How do you grip a protein surface crowded with charge? This mostly helical site on an Imm30 family immunity protein from an unclassified Myxococcus mixes glutamates, aspartates, arginines and histidines with scattered nonpolar side chains. Charged groups are comfortable in water, so a binder has to offer them something in return for the water it displaces.

Here is the target: MGTEEAVRVLLESRLMRKREEVVRFEGALEFLSSASDAEAHLVEMHLAFDDAARHLEVMHGLVHLLESFDVAAQVRAFVEVLDRLCVQAPEWTKTLLFRLLGDELASAELRRALRSGSSSSLDAAKRVLAQVVSVDDAAFAADAKQVLDALE

And here is the starting design, a two-helix minibinder of 66 residues: MSEREELKEERFREEEAEVEASFEKSLNEAGEEDFEGDDAEEFIRRRLRMFALFLKEVEKFRKRFQ

A model of the two together, with the target as the first chain:
Amino acid sequence: MGTEEAVRVLLESRLMRKREEVVRFEGALEFLSSASDAEAHLVEMHLAFDDAARHLEVMHGLVHLLESFDVAAQVRAFVEVLDRLCVQAPEWTKTLLFRLLGDELASAELRRALRSGSSSSLDAAKRVLAQVVSVDDAAFAADAKQVLDALE
Amino acid sequence: MSEREELKEERFREEEAEVEASFEKSLNEAGEEDFEGDDAEEFIRRRLRMFALFLKEVEKFRKRFQ
């Protein structure tokens, strides 16, 4: 299995409606965790998140895989894909965002990546962060506002 | 520990509990399915490995809150 094939398997099996899809998804995670060129596909790996996935415990394996890479690389990929991810997997987007906001190094990298990212990424980030402030996740609203203020 | 830090810890503990419940449900479902050959043992073994990785990540994350 090559790295491009493993990413394709991840995307194709992400709903995990059958045991076979769970096995394929986990096999792809295992392959990617040891593949030396996996970092080049961080953006595509994020697109494997889906709020309809049947096994959130397995999907948390994808969270752990992404967090095993260099924090700057992880954050840049998240920002790059954010405009698509917030539409297709809003709950997973919030989970990933909260984990970044709760990590001092990741939060600093988030601010840097947003300043240097595309306008579509910036616009998506502003919408998601503003939602966190307005719907009041009491744990993270202040952190989200701090990031928003740094961008404006 | 500030009030905000306590809220963050509580939110992440809720996330941990949700994941643990999902592992339990997955294990229960695997025990109820009619598997052929080695498939059931391998499926359960994979669940347990993913759970072990999750516990390792929980421990790493807890260090942030001391």

Each mutant is built on, and compared with, the best design so far, which we'll call the template. Every structure and every effect described here comes from computational prediction, with nothing measured at the bench.

With K8L and F43V together, is binding to the target tightened or loosened?

Prediction: Loosened, by the look of it. In the template, K8 on the binder's first helix lies against target A139 and F140 and forms a salt bridge with D143. F43, on the second helix, rests on target R19 and V22. The mutant cannot be placed reliably on the target, and we can't divide the blame between its edits.

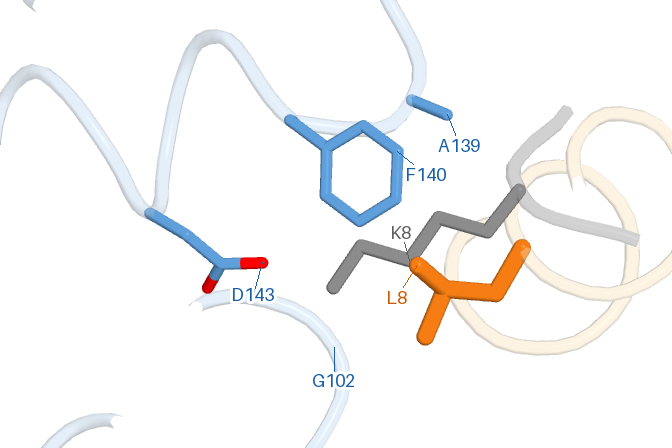
K8L beside target G102, A139, F140 and D143, with the old side chain gray, the new one orange and target residues blue. Dashes in these pictures mark polar contacts in a single prediction; the discussion ignores those that don't recur across predictions.

In which direction does R47Y shift affinity for the target?

Prediction: Neither direction; affinity is likely unchanged. R47, on the binder's second helix, pairs with target E26 and E57, whereas tyrosine finds no lasting partner. Some packing on target R19 and F140 also goes, but binder R49 picks up a salt bridge to E26, which may compensate.

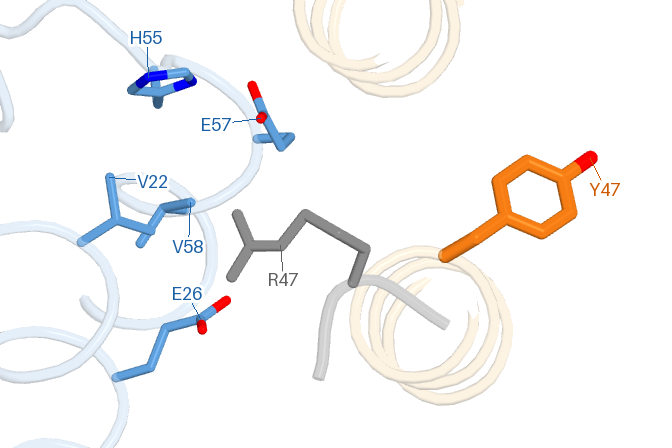
R47Y with target V22, E26, H55, E57 and V58.

Would ordering R47F give me a better binder than I have now?

Prediction: No, probably an equivalent one. Phenylalanine also gives up both salt bridges without settling on the target, and binder F35 and F43 lose their hold on the target's R19 and V22 patch. Binder R49 again reaches target E26, while binder L53 meets target G61.

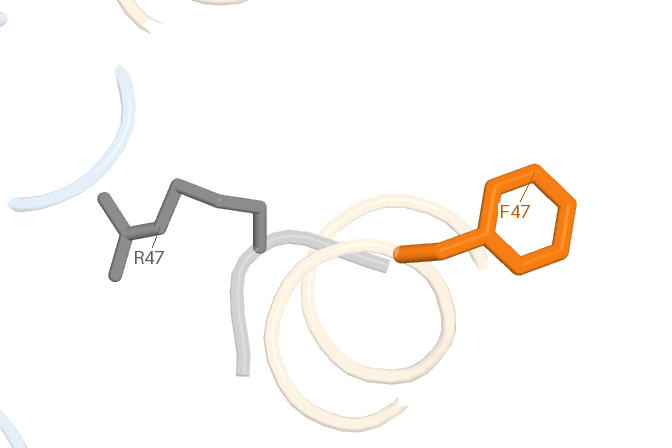
R47F, with the old binder laid onto the new pose and no target residue near enough to draw.

Does R47I tighten or loosen binding?

Prediction: Seemingly neither. The branched, nonpolar isoleucine behaves much like the rings, making no consistent contact of its own. Packing on target R19 and V22 is lost, and binder R49 once more supplies a positive charge to target E26.

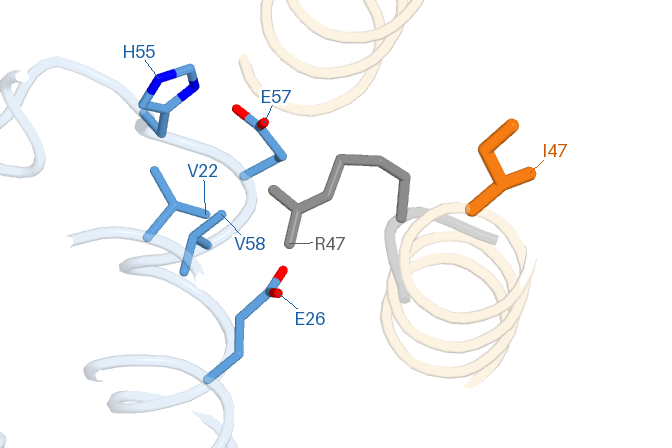
R47I with target V22, E26, H55, E57 and V58.

Which way does F23M move affinity?

Prediction: Neither way; it likely stays put. F23 on the binder's first helix leans against target E57, and methionine does the same. A flexible nonpolar chain appears to cover this spot about as well as a ring.

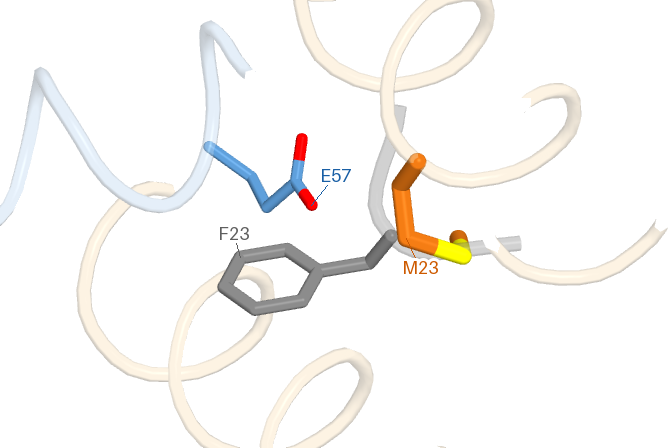
F23M next to target E57.

Would I get a better binder by ordering R47L?

Prediction: No, an equivalent binder is expected. Leucine holds on to nothing, and packing on target R19 and V22 slips again. This time both abandoned glutamates find partners: binder R46 takes target E57, and binder R49 takes target E26. Nearby arginines may explain why all four replacements of R47 are tolerated.

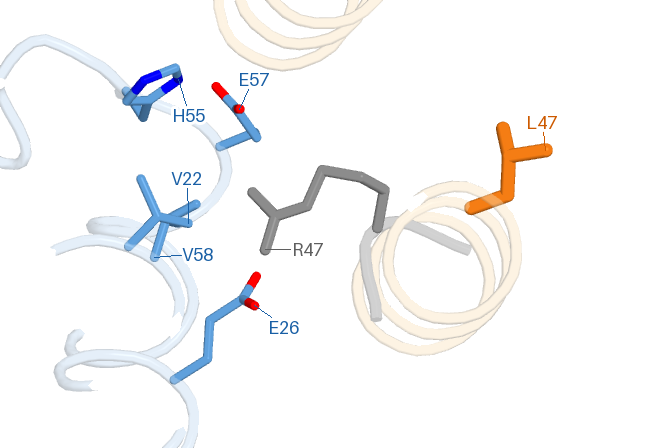
R47L with target V22, E26, H55, E57 and V58.

With R64N, is binding tightened or loosened?

Prediction: Neither, it seems. Near the end of the binder's second helix, R64 lies against target D103 and pairs with its charge. The shorter, neutral asparagine instead hydrogen bonds to the backbone of target G102, plausibly an even trade.

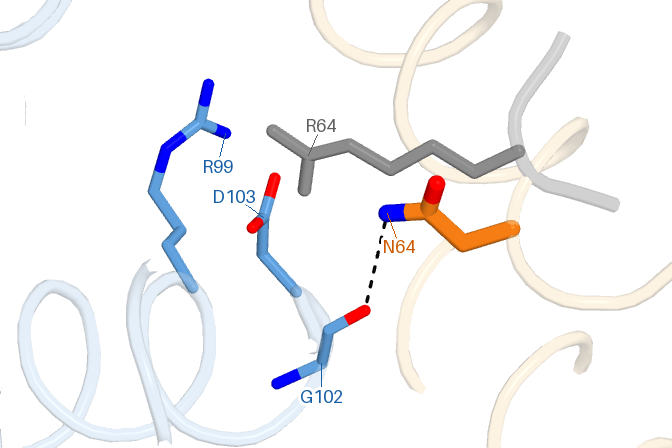
R64N near target R99, G102 and D103.

In which direction does S26A push affinity?

Prediction: Neither; affinity likely holds steady. Removing the hydroxyl from this first-helix serine costs a hydrogen bond to target E57, and alanine only grazes that residue and H55. The bond may be worth little more than one to water. The starting design is still our template.

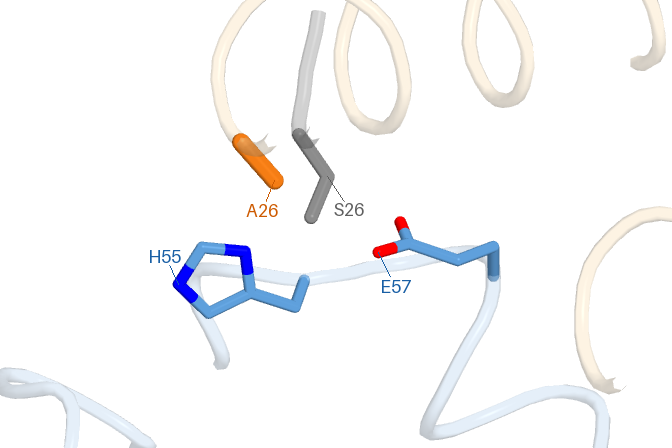
S26A beside target H55 and E57.

Would ordering K8Y with F12W give me a better binder?

Prediction: Yes, likely a better one. Binder Y8 keeps the lysine's contacts with target A139 and F140, extends to F98 and G102, and replaces the salt bridge to D143 with a hydrogen bond. One helical turn along, W12 lies on target F98 and R99, where F12 had touched F140.

Broad rings seem to suit this partly aromatic patch, and tyrosine can cover it while still offering the aspartate a polar partner. The edits arrive together, so neither gets sole credit. Both enter the template.

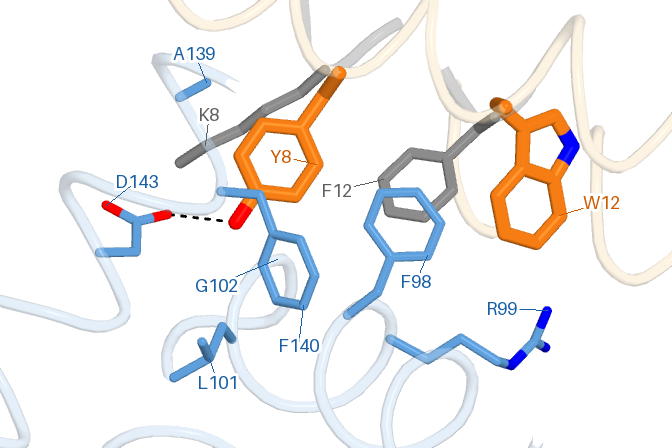
K8Y and F12W with target F98, R99, G102, A139, F140 and D143.

Is binding tightened or loosened by Y8I?

Prediction: Loosened, apparently. Isoleucine has neither the ring that spans target F98, G102, A139 and F140 nor the hydroxyl that bonds to D143. Those losses are a reasonable explanation, but there is no trustworthy bound structure of the mutant to check it against.

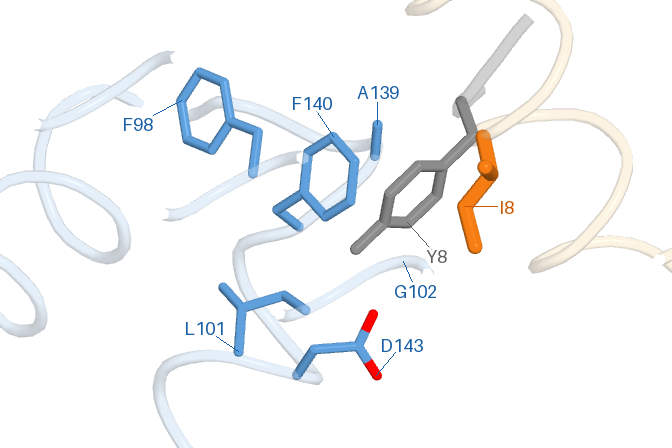
Y8I among target F98, G102, A139, F140 and D143.

Which way do S22K and R64Y together shift affinity?

Prediction: Downward; affinity likely drops steeply. The small S22 on the binder's first helix nestles against target L56, hydrogen bonding to its backbone and to target E57, while binder R64 pairs with target D103. The mutant's placement is uncertain. Since position 64 accepted asparagine earlier, a long lysine crowding position 22 is a tempting suspect, but tyrosine could bring problems of its own.

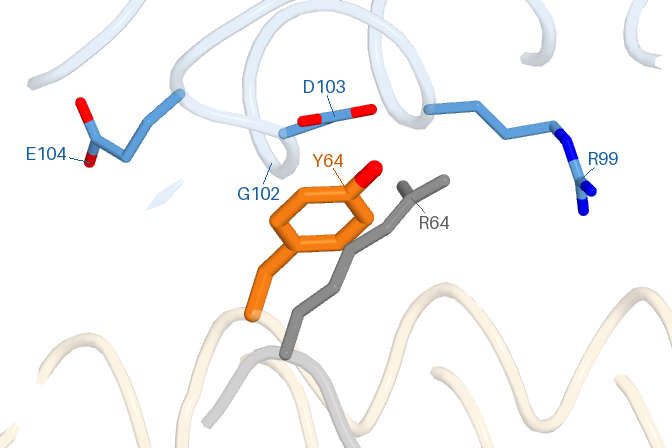
R64Y near target R99, G102, D103 and E104, with the mutant laid onto the template's pose.

Would R4I plus F65L be a better binder to order?

Prediction: No, probably a far worse one. These edits sit at opposite ends of the binder's chain, where R4 forms a salt bridge with target D143 and F65 just brushes target G102. No dependable bound arrangement emerges for the mutant. Losing the charge pair may matter, though these contacts alone hardly explain so large a fall.

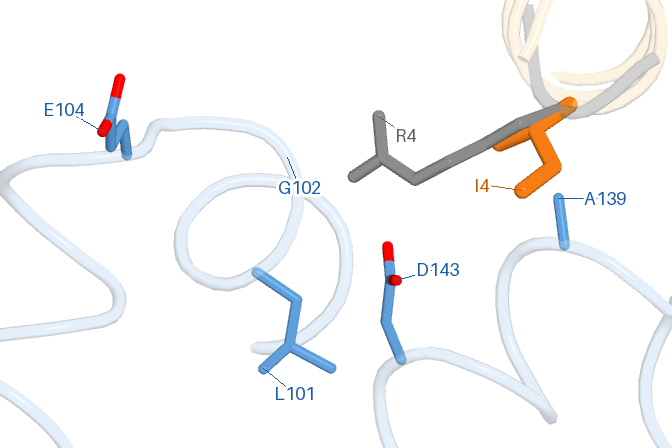
R4I with target L101, G102, E104, A139 and D143.

With F43W, does binding tighten or loosen?

Prediction: It tightens, by the look of it. Tryptophan preserves the phenylalanine's contacts with target R19 and V22 and also reaches H55. Nearby, binder R46 shifts its packing from target E26 to V23. The larger ring probably covers this patch more fully, and W43 joins the template.

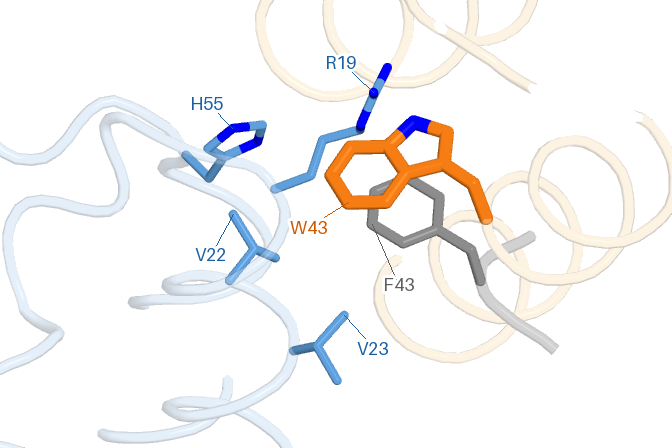
F43W with target R19, V22, V23 and H55.

In which direction does K60N move affinity?

Prediction: Upward; affinity likely rises. K60 on the binder's second helix has no regular partner, and asparagine only skims target H64, so direct contact explains little. Elsewhere, binder E32 and R64 gain salt bridges to target R19 and E67 respectively, and binder E57 settles against target R99. The benefit may be indirect. N60 is carried forward.

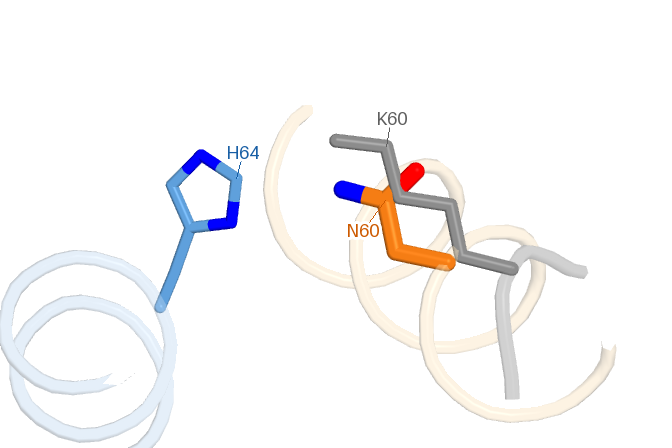
K60N near target H64.

Would ordering M50K improve on the binder I have now?

Prediction: No, expect a far worse binder. M50, midway along the second helix, rests on target E26 and V58. Lysine might look like a natural match for that glutamate, yet it touches E26 without forming a salt bridge and loses V58. Binder F23 also parts from target E57, and binder E32 from target R19. A likely reading is that this spot needs nonpolar packing and cannot repay the cost of taking a charge out of water.

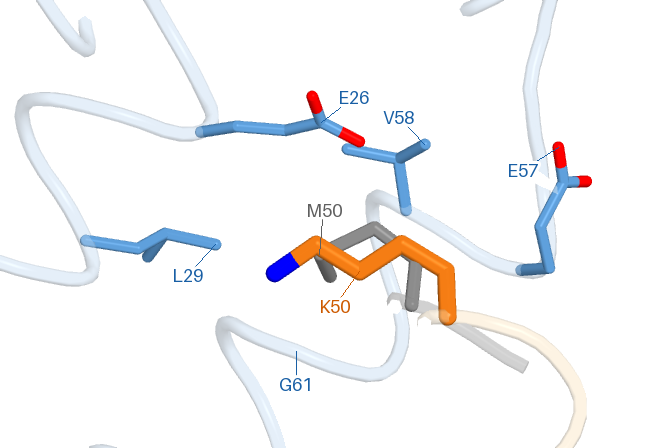
M50K among target E26, L29, E57, V58 and G61.

Do R11F and W12D together tighten or loosen binding?

Prediction: They appear to loosen it. Phenylalanine at binder position 11 touches target F98, as arginine did. Aspartate at 12, however, scarcely reaches F98 and gives up the tryptophan's contact with target R99, making no salt bridge in exchange. That points to the lost tryptophan, although the paired edits leave the cause unproven.

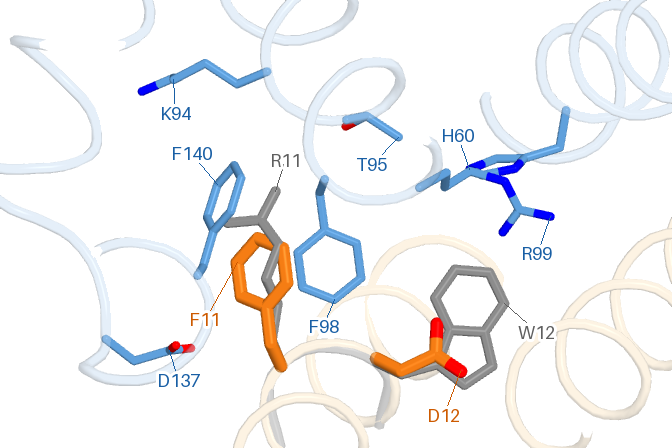
R11F and W12D with target residues including T95, F98, R99, D137 and F140.

Which way does N28Q shift affinity?

Prediction: Neither way; affinity is likely the same. Neither amide engages the target from this position on the binder's first helix, so an extra methylene has little to act on. The template keeps N28.

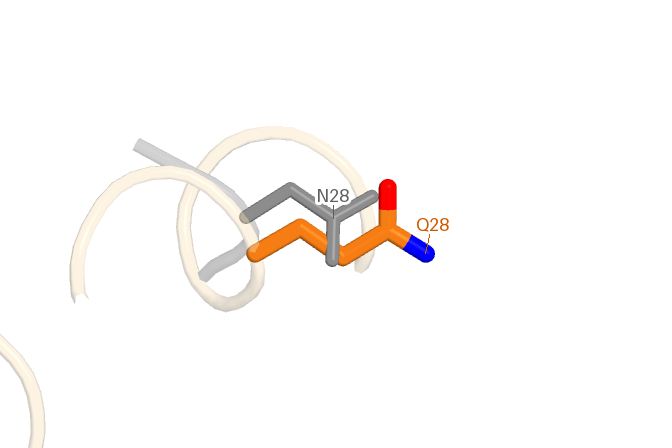
N28Q, with no target residue close enough to draw.

Would ordering Y8K with D34Q get me a better binder?

Prediction: No, likely a worse one. Lysine at binder position 8 restores the salt bridge to target D143 and still touches A139 and F140, but loses F98 and G102. In the binder's loop, Q34 drops the aspartate's salt bridge to target R19, and the one from binder E32 disappears too. Either edit could contribute, and neither is kept.

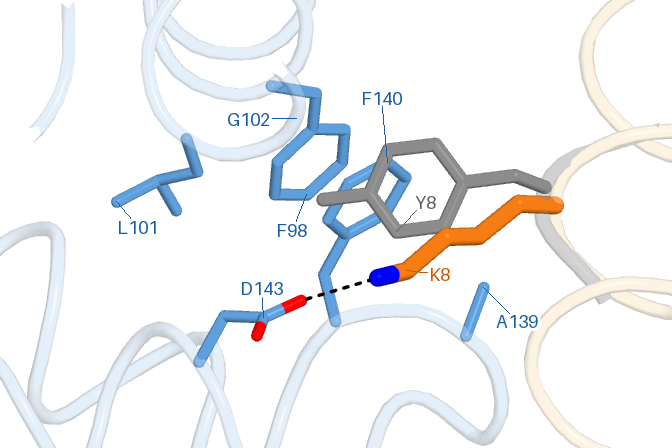
Y8K with target F98, G102, A139, F140 and D143.

The best design overall carries K8Y, F12W, F43W and K60N. It is predicted to bind far better than the starting design, and its interface is modelled with confidence.

Its sequence is: MSEREELYEERWREEEAEVEASFEKSLNEAGEEDFEGDDAEEWIRRRLRMFALFLKEVENFRKRFQ

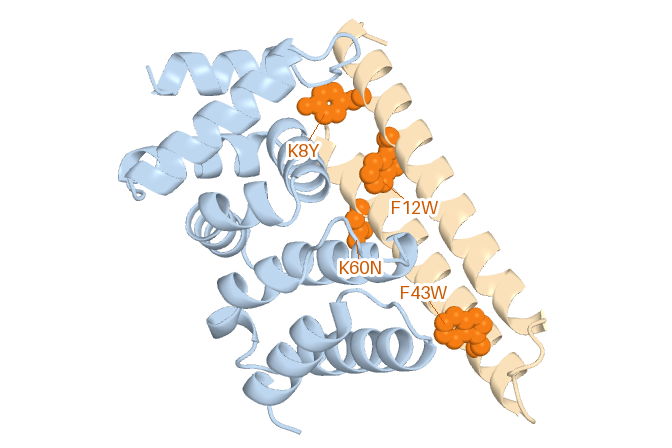
The final complex, with the target pale blue, the binder pale orange and side chains that differ from the start as orange spheres.

So what does this target want? The predictions favor large aromatic side chains on two patches. Binder Y8 and W12, which succeeded as a pair, cover the area around target F98, R99 and F140, with the tyrosine hydroxyl serving D143. Binder W43 spans target R19, V22 and H55. Between these patches, they favor nonpolar methionine over lysine at binder position 50, against target V58, and neutral asparagine over lysine at the marginal position 60.

Around that packing, the favored design supplies matching polar groups: binder R4 for target D143, the acidic loop residues E32 and D34 for target R19, and a small hydrogen-bonding serine at 22 for target L56 and E57. These look worth keeping, though none was edited alone. Binder positions 23, 26, 28 and 47 tolerate the replacements tried, and 64 accepts asparagine.

The predictions argue against trading the rings at binder positions 8 and 12 for aliphatic or charged side chains, and against adding a charge, as at position 50, merely because an opposite one lies nearby on the target.